A lone tryptophan sits among the helices that form this binding site on the MIF4G domain of the probable eukaryotic translation initiation factor 4 gamma homolog from Encephalitozoon cuniculi. The rest of the site mixes hydrophobic side chains with polar ones, including several lysines. The binder is a helical miniprotein of 76 residues. All structures and outcomes here are computed, not measured.

Target sequence: YRPDNNRKDTCIEQARLEFNRLTAKNIGLVIKNLKAIRVGTIEEMKEIAKILFDKAISEPTFVKYYALLVLDLKKEWQSEEEKTRDITQTVFFGTLLTLTLKTLENKERWGDEYERRKEMSFEERMAYEEKLEEAETERYIKKRRTLGTIDFLSSLYSLNVISYVHMNACINTLMKLDDSENVEVLCYLIENIGEKLVVSGKEHIISMVCSSLAQKKNSYTNRIRYMIESLLDKRSSWKP

Starting binder: MDAILAAFFFIMYYDMTGDKELAHELASEFYSDDEIDEIIDELERLRDNSKGDDQDSYNVLDDLVDIFKEIRDERR

Predicted complex (target, then binder):
Amino acid sequence: YRPDNNRKDTCIEQARLEFNRLTAKNIGLVIKNLKAIRVGTIEEMKEIAKILFDKAISEPTFVKYYALLVLDLKKEWQSEEEKTRDITQTVFFGTLLTLTLKTLENKERWGDEYERRKEMSFEERMAYEEKLEEAETERYIKKRRTLGTIDFLSSLYSLNVISYVHMNACINTLMKLDDSENVEVLCYLIENIGEKLVVSGKEHIISMVCSSLAQKKNSYTNRIRYMIESLLDKRSSWKP
Amino acid sequence: MDAILAAFFFIMYYDMTGDKELAHELASEFYSDDEIDEIIDELERLRDNSKGDDQDSYNVLDDLVDIFKEIRDERR
């Protein structure tokens, strides 16, 4: 007779336990314990990556520690060129990147909300305003997840987990999205990584972003315009 | 399907791994002919935007364009 301990001792639950206990004081132990977990299937690795992503984007105080965990796993993955180990780690990083991109490309809820209000009659807006609290709560949660995703992405870039090739693609993707909420996201990203972009000789992408935003700033709300102006002012403080 | 999303995934994935064959296998498994065409268009746009800006970005994007065009040609 074998008791079913898989639910308590699965690799997924072991990883979840370690992520939940993370503090500034115990990160070395958490990393050690995570490395000891044996992951048997692709689906298990996807779920572990999802748990890490959800924690990292929802816990801004600890986002750099989650990025350090990812850095350490990347270093281990790249330390040998053995064929037999690459598929599960490939799935881990691929899942993180897919979740990052999906969260950033969450345009339906942001753009559709704004345009829907613009096209409503007075009576339709009155009915919508009666449900406004629920809609605003949902919008706020999704905005927080997106900004947390930018914090996580910025930390990964700061630690060289992802390269400028990846960051360049991210910025260009955000530049195609022209609603005010994505402008806010773009400003936030550039403020977070602008100094590193300058130091690494990539100032030209800042120039492209800032020129585009400066041309459009007066077409947005005062709040978004002030965010763009703040970014343009802050840019002058970044030194090679 | 959002071609921007897929292009971004493969840029991040290929830059981290350098594994052309696995990228080819993943792309071939998951995308239809129409989706492959859309992803090629986005990758070409991003590649052309990197020309004269960042050679490493251009090279990664050019490799991905070649991979996806190879899949398209295999399916014809």

Each round makes one edit to the working design, the best variant so far, and is judged against it.

## Round 1: Asp15 to Glu

Changing Asp15 to Glu in the binder's first helix leaves predicted binding about the same. Both acids hydrogen-bond to target Ser163, though the longer one loses contact with target Val165 and the binder shifts position. The extra reach seems to offer no net gain, so Asp15 stays.

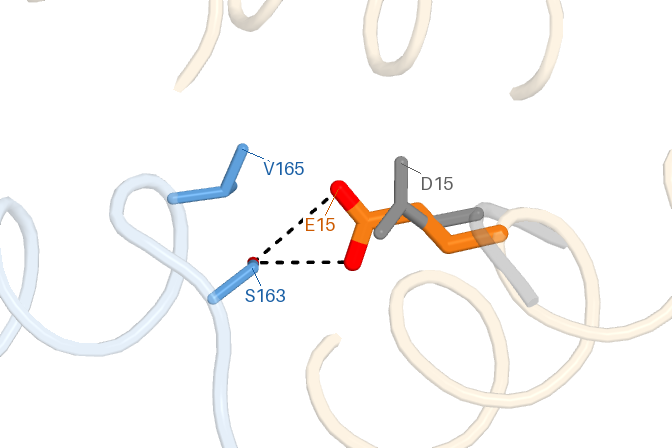
Asp15 to Glu near target Ser163 and Val165, with the old binder laid onto the new pose, the old side chain gray, the new one orange and target residues blue. These views use one predicted model apiece and draw its polar contacts as dashes; the discussion ignores those that don't recur across predictions.

## Round 2: Met12 to Phe

Met12 to Phe, also in the first helix, is predicted to improve binding. Methionine lies against target Leu97 and His166, whereas phenylalanine keeps Leu97 and trades His166 for Phe93 and Ile162. A rigid aromatic ring probably suits this hydrophobic patch better than a flexible chain. The edit is kept, although binder Glu42 loses its salt bridge to target Lys176.

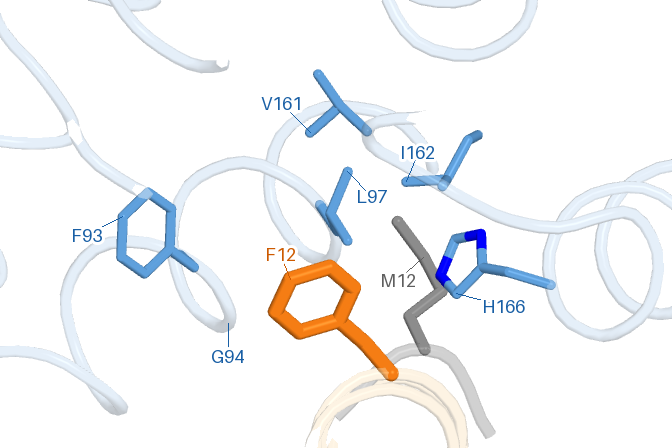
Met12 to Phe, with target residues including Phe93, Leu97, Ile162 and His166.

## Round 3: Ser57 to Asn

In the fourth helix, Ser57 to Asn is computed to be roughly neutral. Serine touches target Val165 and hydrogen-bonds to target Asn168. Asparagine does both and also rests against Asn168, so one small polar residue appears to stand in for another. The working design retains Ser57.

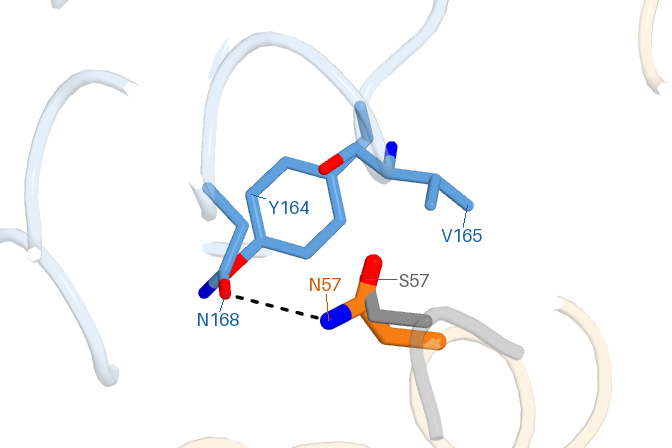
Ser57 to Asn beside target Tyr164, Val165 and Asn168.

## Round 4: Ser57 to Ile

With Ser57 to Ile, the design is expected to be a far weaker binder. The complex cannot be modelled reliably, so there are no new contacts to inspect. Unlike serine and asparagine, isoleucine has no side-chain group to hydrogen-bond with target Asn168, and its branched bulk may fit poorly, but either explanation is conjecture. Ser57 again stays.

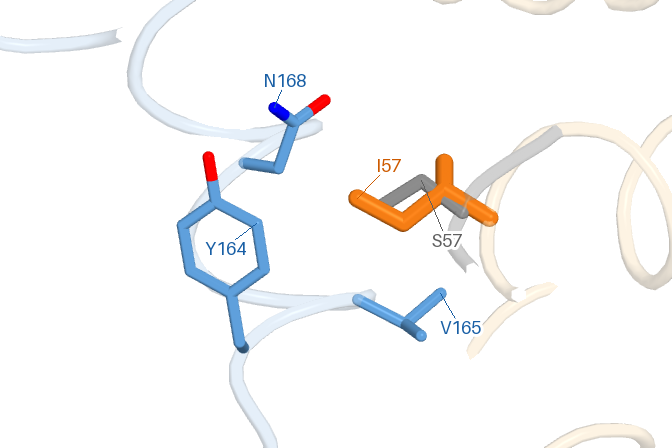
Ser57 to Ile beside target Tyr164, Val165 and Asn168.

## Round 5: Phe9 to Thr

Phe9 to Thr, in the first helix, is predicted to boost binding greatly. The ring contacts target Thr90, Val91 and Gly94, while threonine meets only Thr90 and Val91.

Nearby contacts rearrange. Binder Leu5 leaves target Leu101 and Lys102 for Lys46 and Gly94, and binder Asp2 exchanges a like-charge approach to target Glu105 for a salt bridge with Lys102. The smaller side chain plausibly lets its neighbors settle better, even though it touches less itself. Thr9 is carried forward.

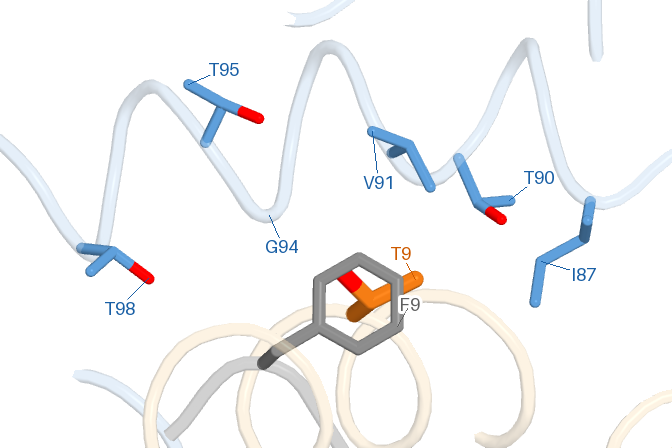
Phe9 to Thr, with target residues including Thr90, Val91 and Gly94.

## Round 6: Tyr13 to Ala

One helical turn along, Tyr13 to Ala is computed to be highly unfavorable. Tyrosine leans on target Thr90 and hydrogen-bonds to the backbone of target Thr84. Alanine loses that bond and only grazes Thr90. The binder shifts, giving up the contacts that its Asp2 and Leu5 gained in the previous round. Tyr13 probably helps hold the helix in position, and it is retained.

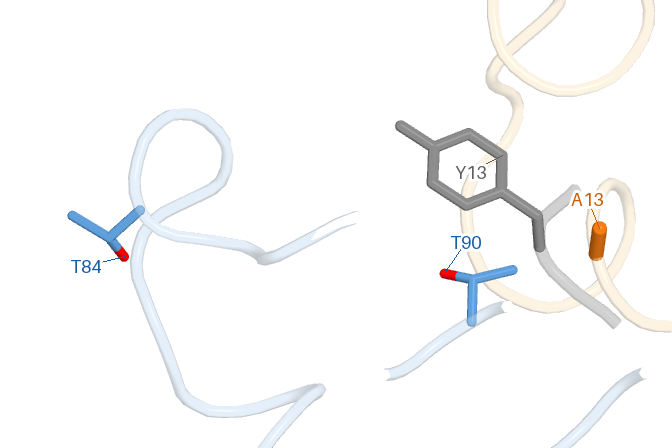
Tyr13 to Ala near target Thr84 and Thr90.

## Round 7: Asp53 to Glu

Predicted binding hardly changes with Asp53 to Glu, in the loop before the fourth helix. Both residues contact target Met208 and make a backbone hydrogen bond to target His204. Glutamate adds a hydrogen bond to target Asn172, but binder Ser50 loses its own to target Asn168. Gain and loss may cancel, and the edit is set aside.

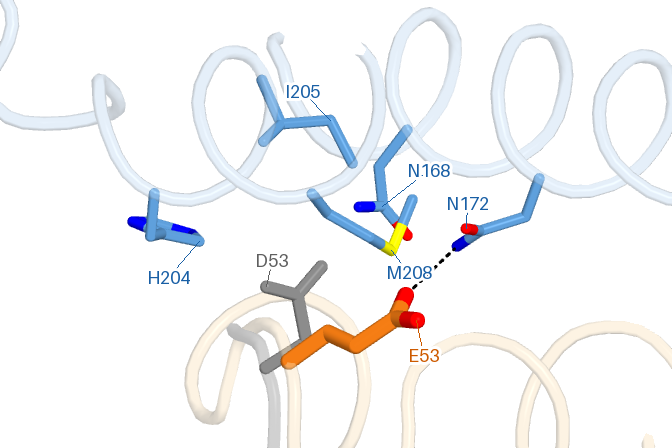
Asp53 to Glu among target Asn168, Asn172, His204, Ile205 and Met208.

## Round 8: Thr9 to Glu

Thr9 to Glu is predicted to impair binding severely. Contact moves from target Thr90 and Val91 to Gly94 and Thr98, the binder is displaced, and its Asp2 no longer pairs with target Lys102. Since both phenylalanine and glutamate fare much worse than threonine, this spot seems to suit a compact side chain. Partly burying a charge may add to the cost. Thr9 remains.

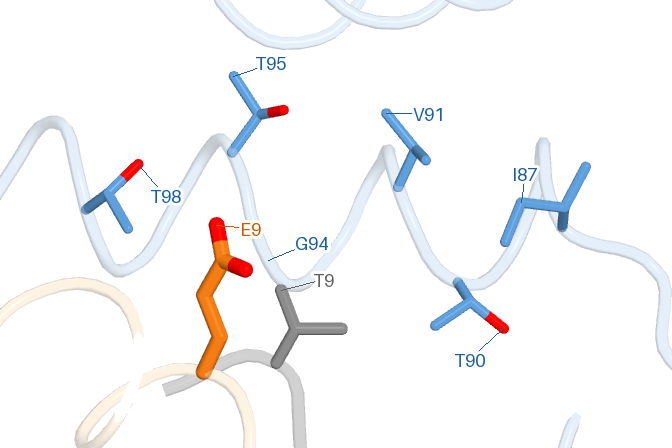
Thr9 to Glu, with target residues including Thr90, Val91, Gly94 and Thr98.

## Round 9: Phe10 to Leu

Phe10 to Leu, at the next position, is expected to give a much weaker binder. Phenylalanine rests on target Ile87, but leucine makes no consistent contact with the target. Binder Leu5 also comes away from target Lys46, Gly94 and Thr95. Hydrophobic character alone is apparently not enough without the ring's reach and shape, so Phe10 stays.

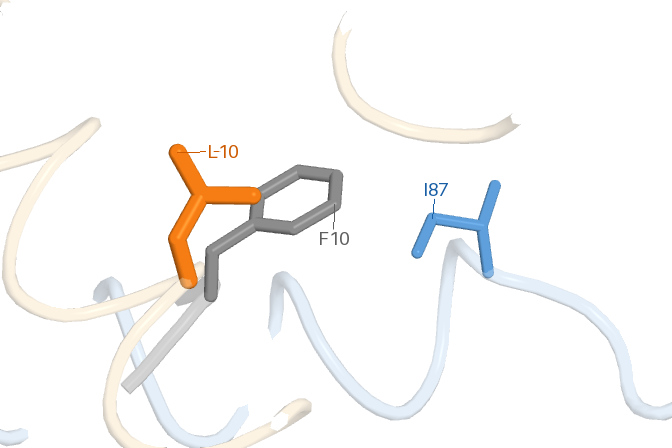
Phe10 to Leu, shown with target Ile87.

## Round 10: Tyr31 to Trp

In the loop after the second helix, Tyr31 to Trp is predicted to diminish binding. Tyrosine only brushes target Ile87, and tryptophan finds no lasting partner on the target. So small a change in contacts does not explain the result. The working design keeps Tyr31.

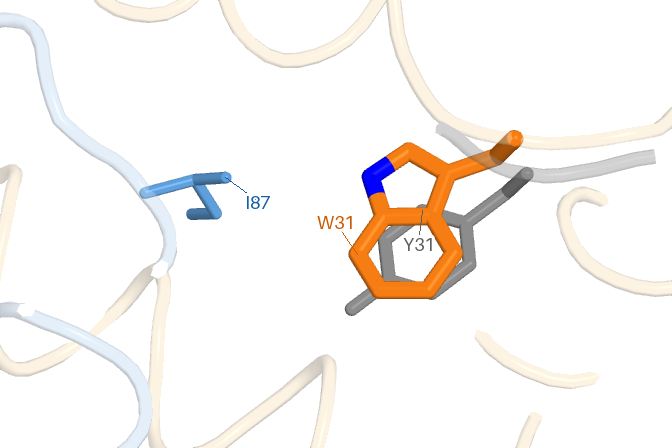
Tyr31 to Trp, shown with target Ile87.

## Round 11: Ile4 to Thr

Ile4 to Thr, near the start of the first helix, has little effect on predicted binding. Isoleucine skims target Thr98 and Lys102, and threonine sits more firmly against both. Elsewhere, binder Phe12 gains contact with target Trp77 while binder Tyr13 loses its bond to target Thr84. With no net benefit, Ile4 is retained.

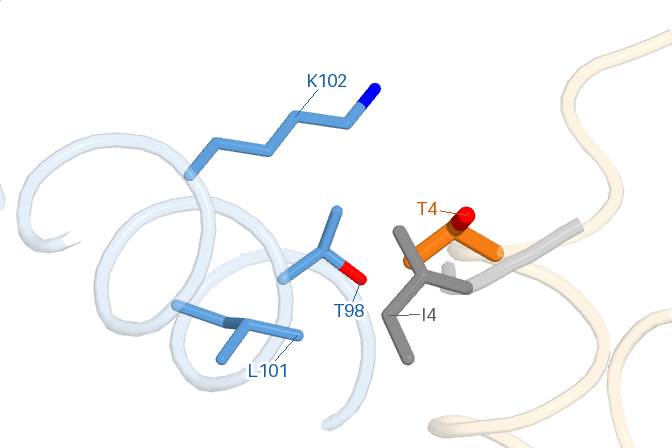
Ile4 to Thr near target Thr98, Leu101 and Lys102.

## Round 12: Leu5 to Glu

The neighboring edit, Leu5 to Glu, is computed to be slightly unfavorable. Leucine contacts target Lys46, Gly94 and Thr95. Glutamate swaps Gly94 for Thr98, forms a salt bridge with Lys46 and hydrogen-bonds to Thr95. These bonds may not repay the cost of stripping water from a carboxylate, and binder Phe30 also loses touch with target Ile42. Leu5 stays.

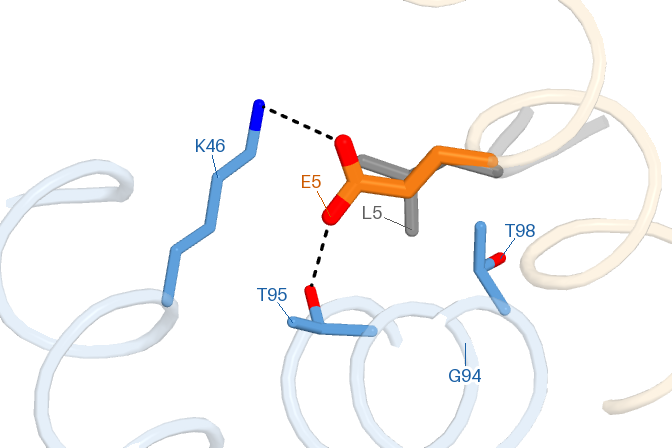
Leu5 to Glu among target Lys46, Gly94, Thr95 and Thr98.

## Round 13: Leu22 to Arg

With Leu22 to Arg in the second helix, the design is expected to be a stronger binder. Leucine lies against target Arg85, whereas arginine reaches target Glu82 and forms a salt bridge. A long, charged side chain likely suits this polar stretch better. Other contacts change too, with binder Phe12 meeting target Trp77, so the bridge may not be the whole reason. Arg22 joins the working design.

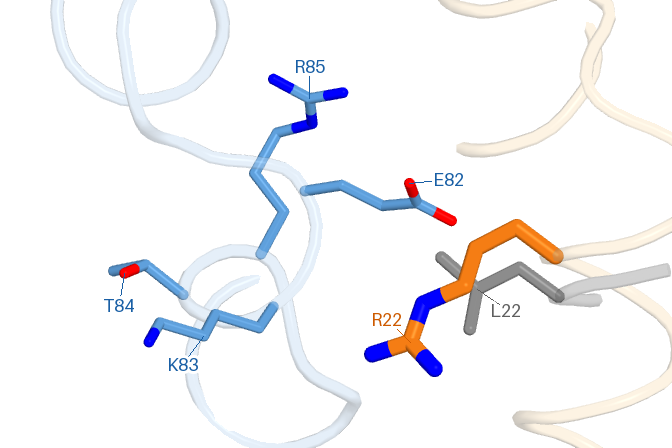
Leu22 to Arg beside target Glu82, Lys83, Thr84 and Arg85.

## Round 14: Asp53 to Gln

Asp53 to Gln is predicted to improve binding slightly. Glutamine preserves the contacts with target His204 and Met208, adds Ile205, and hydrogen-bonds to both Asn168 and Asn172. Binder Ser50 again loses its bond to target Asn168, but this time the new residue takes over that partner. Glutamate has similar length and brings no gain, which suggests that the neutral amide, able to donate as well as accept hydrogen bonds, makes the difference. Gln53 is kept.

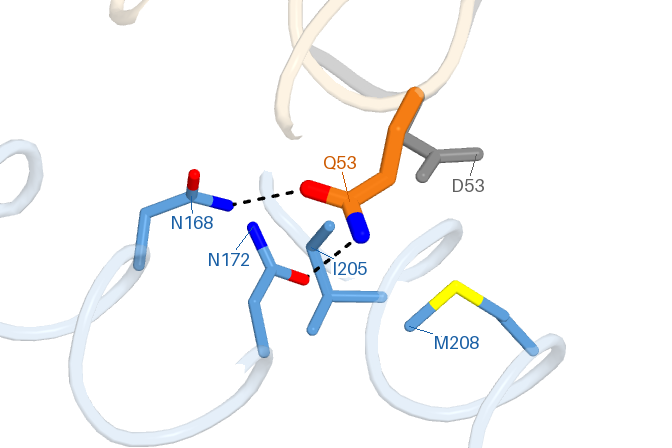
Asp53 to Gln among target Asn168, Asn172, Ile205 and Met208.

## Round 15: Phe30 to Arg

Phe30 to Arg, in the second helix, leaves computed binding essentially unchanged. Phenylalanine touches target Ile42 and Ile87, while arginine keeps only Ile42. The aliphatic part of arginine may substitute for some of the ring. Phe30 remains.

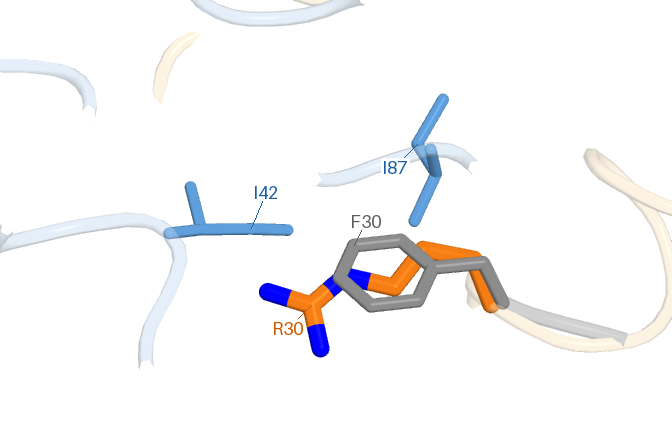
Phe30 to Arg near target Ile42 and Ile87.

## What this target wants from a binder

The best design carries Phe9 to Thr, Met12 to Phe, Leu22 to Arg and Asp53 to Gln. It is predicted to bind far better than the start, with a confidently modelled interface.

Final binder: MDAILAAFTFIFYYDMTGDKERAHELASEFYSDDEIDEIIDELERLRDNSKGQDQDSYNVLDDLVDIFKEIRDERR

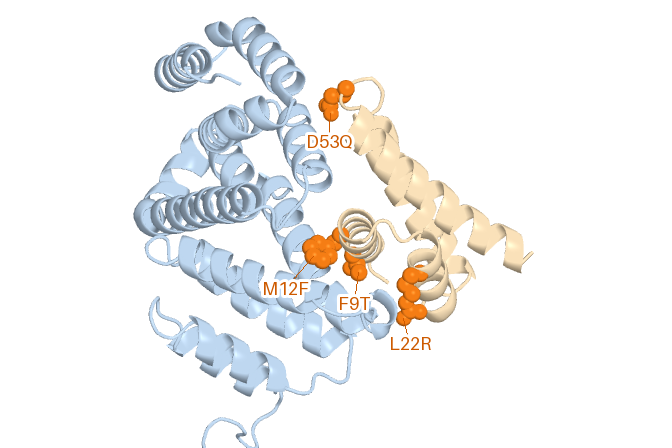
The whole final complex, with the target pale blue, the binder pale orange and side chains that differ from the start as orange spheres.

The predictions favor an interface carried largely by the binder's first helix and its aromatic side chains. Binder Phe12 meets target Trp77, Phe93 and Leu97, binder Phe10 covers target Ile87, and binder Tyr13 lies against target Trp77 and Thr90. Binder Phe8, never varied, extends this surface to target Leu101 and His166. Among these rings, binder position 9 does best with a compact threonine, and position 5 slightly prefers leucine to glutamate.

Beyond that helix, the predictions favor polar side chains at several binder positions. Arginine suits position 22, although in the final model it hydrogen-bonds to the backbone of target Lys83 instead of pairing with Glu82. Glutamine has a small advantage at 53, and serine or asparagine serves at 57, both positions facing target Asn168.

The binder choices most strongly disfavored are phenylalanine or glutamate at 9, leucine at 10, alanine at 13 and isoleucine at 57, followed by tryptophan at 31. An added hydrogen bond or salt bridge does not by itself ensure better predicted binding, so each is best weighed against the contacts lost around it.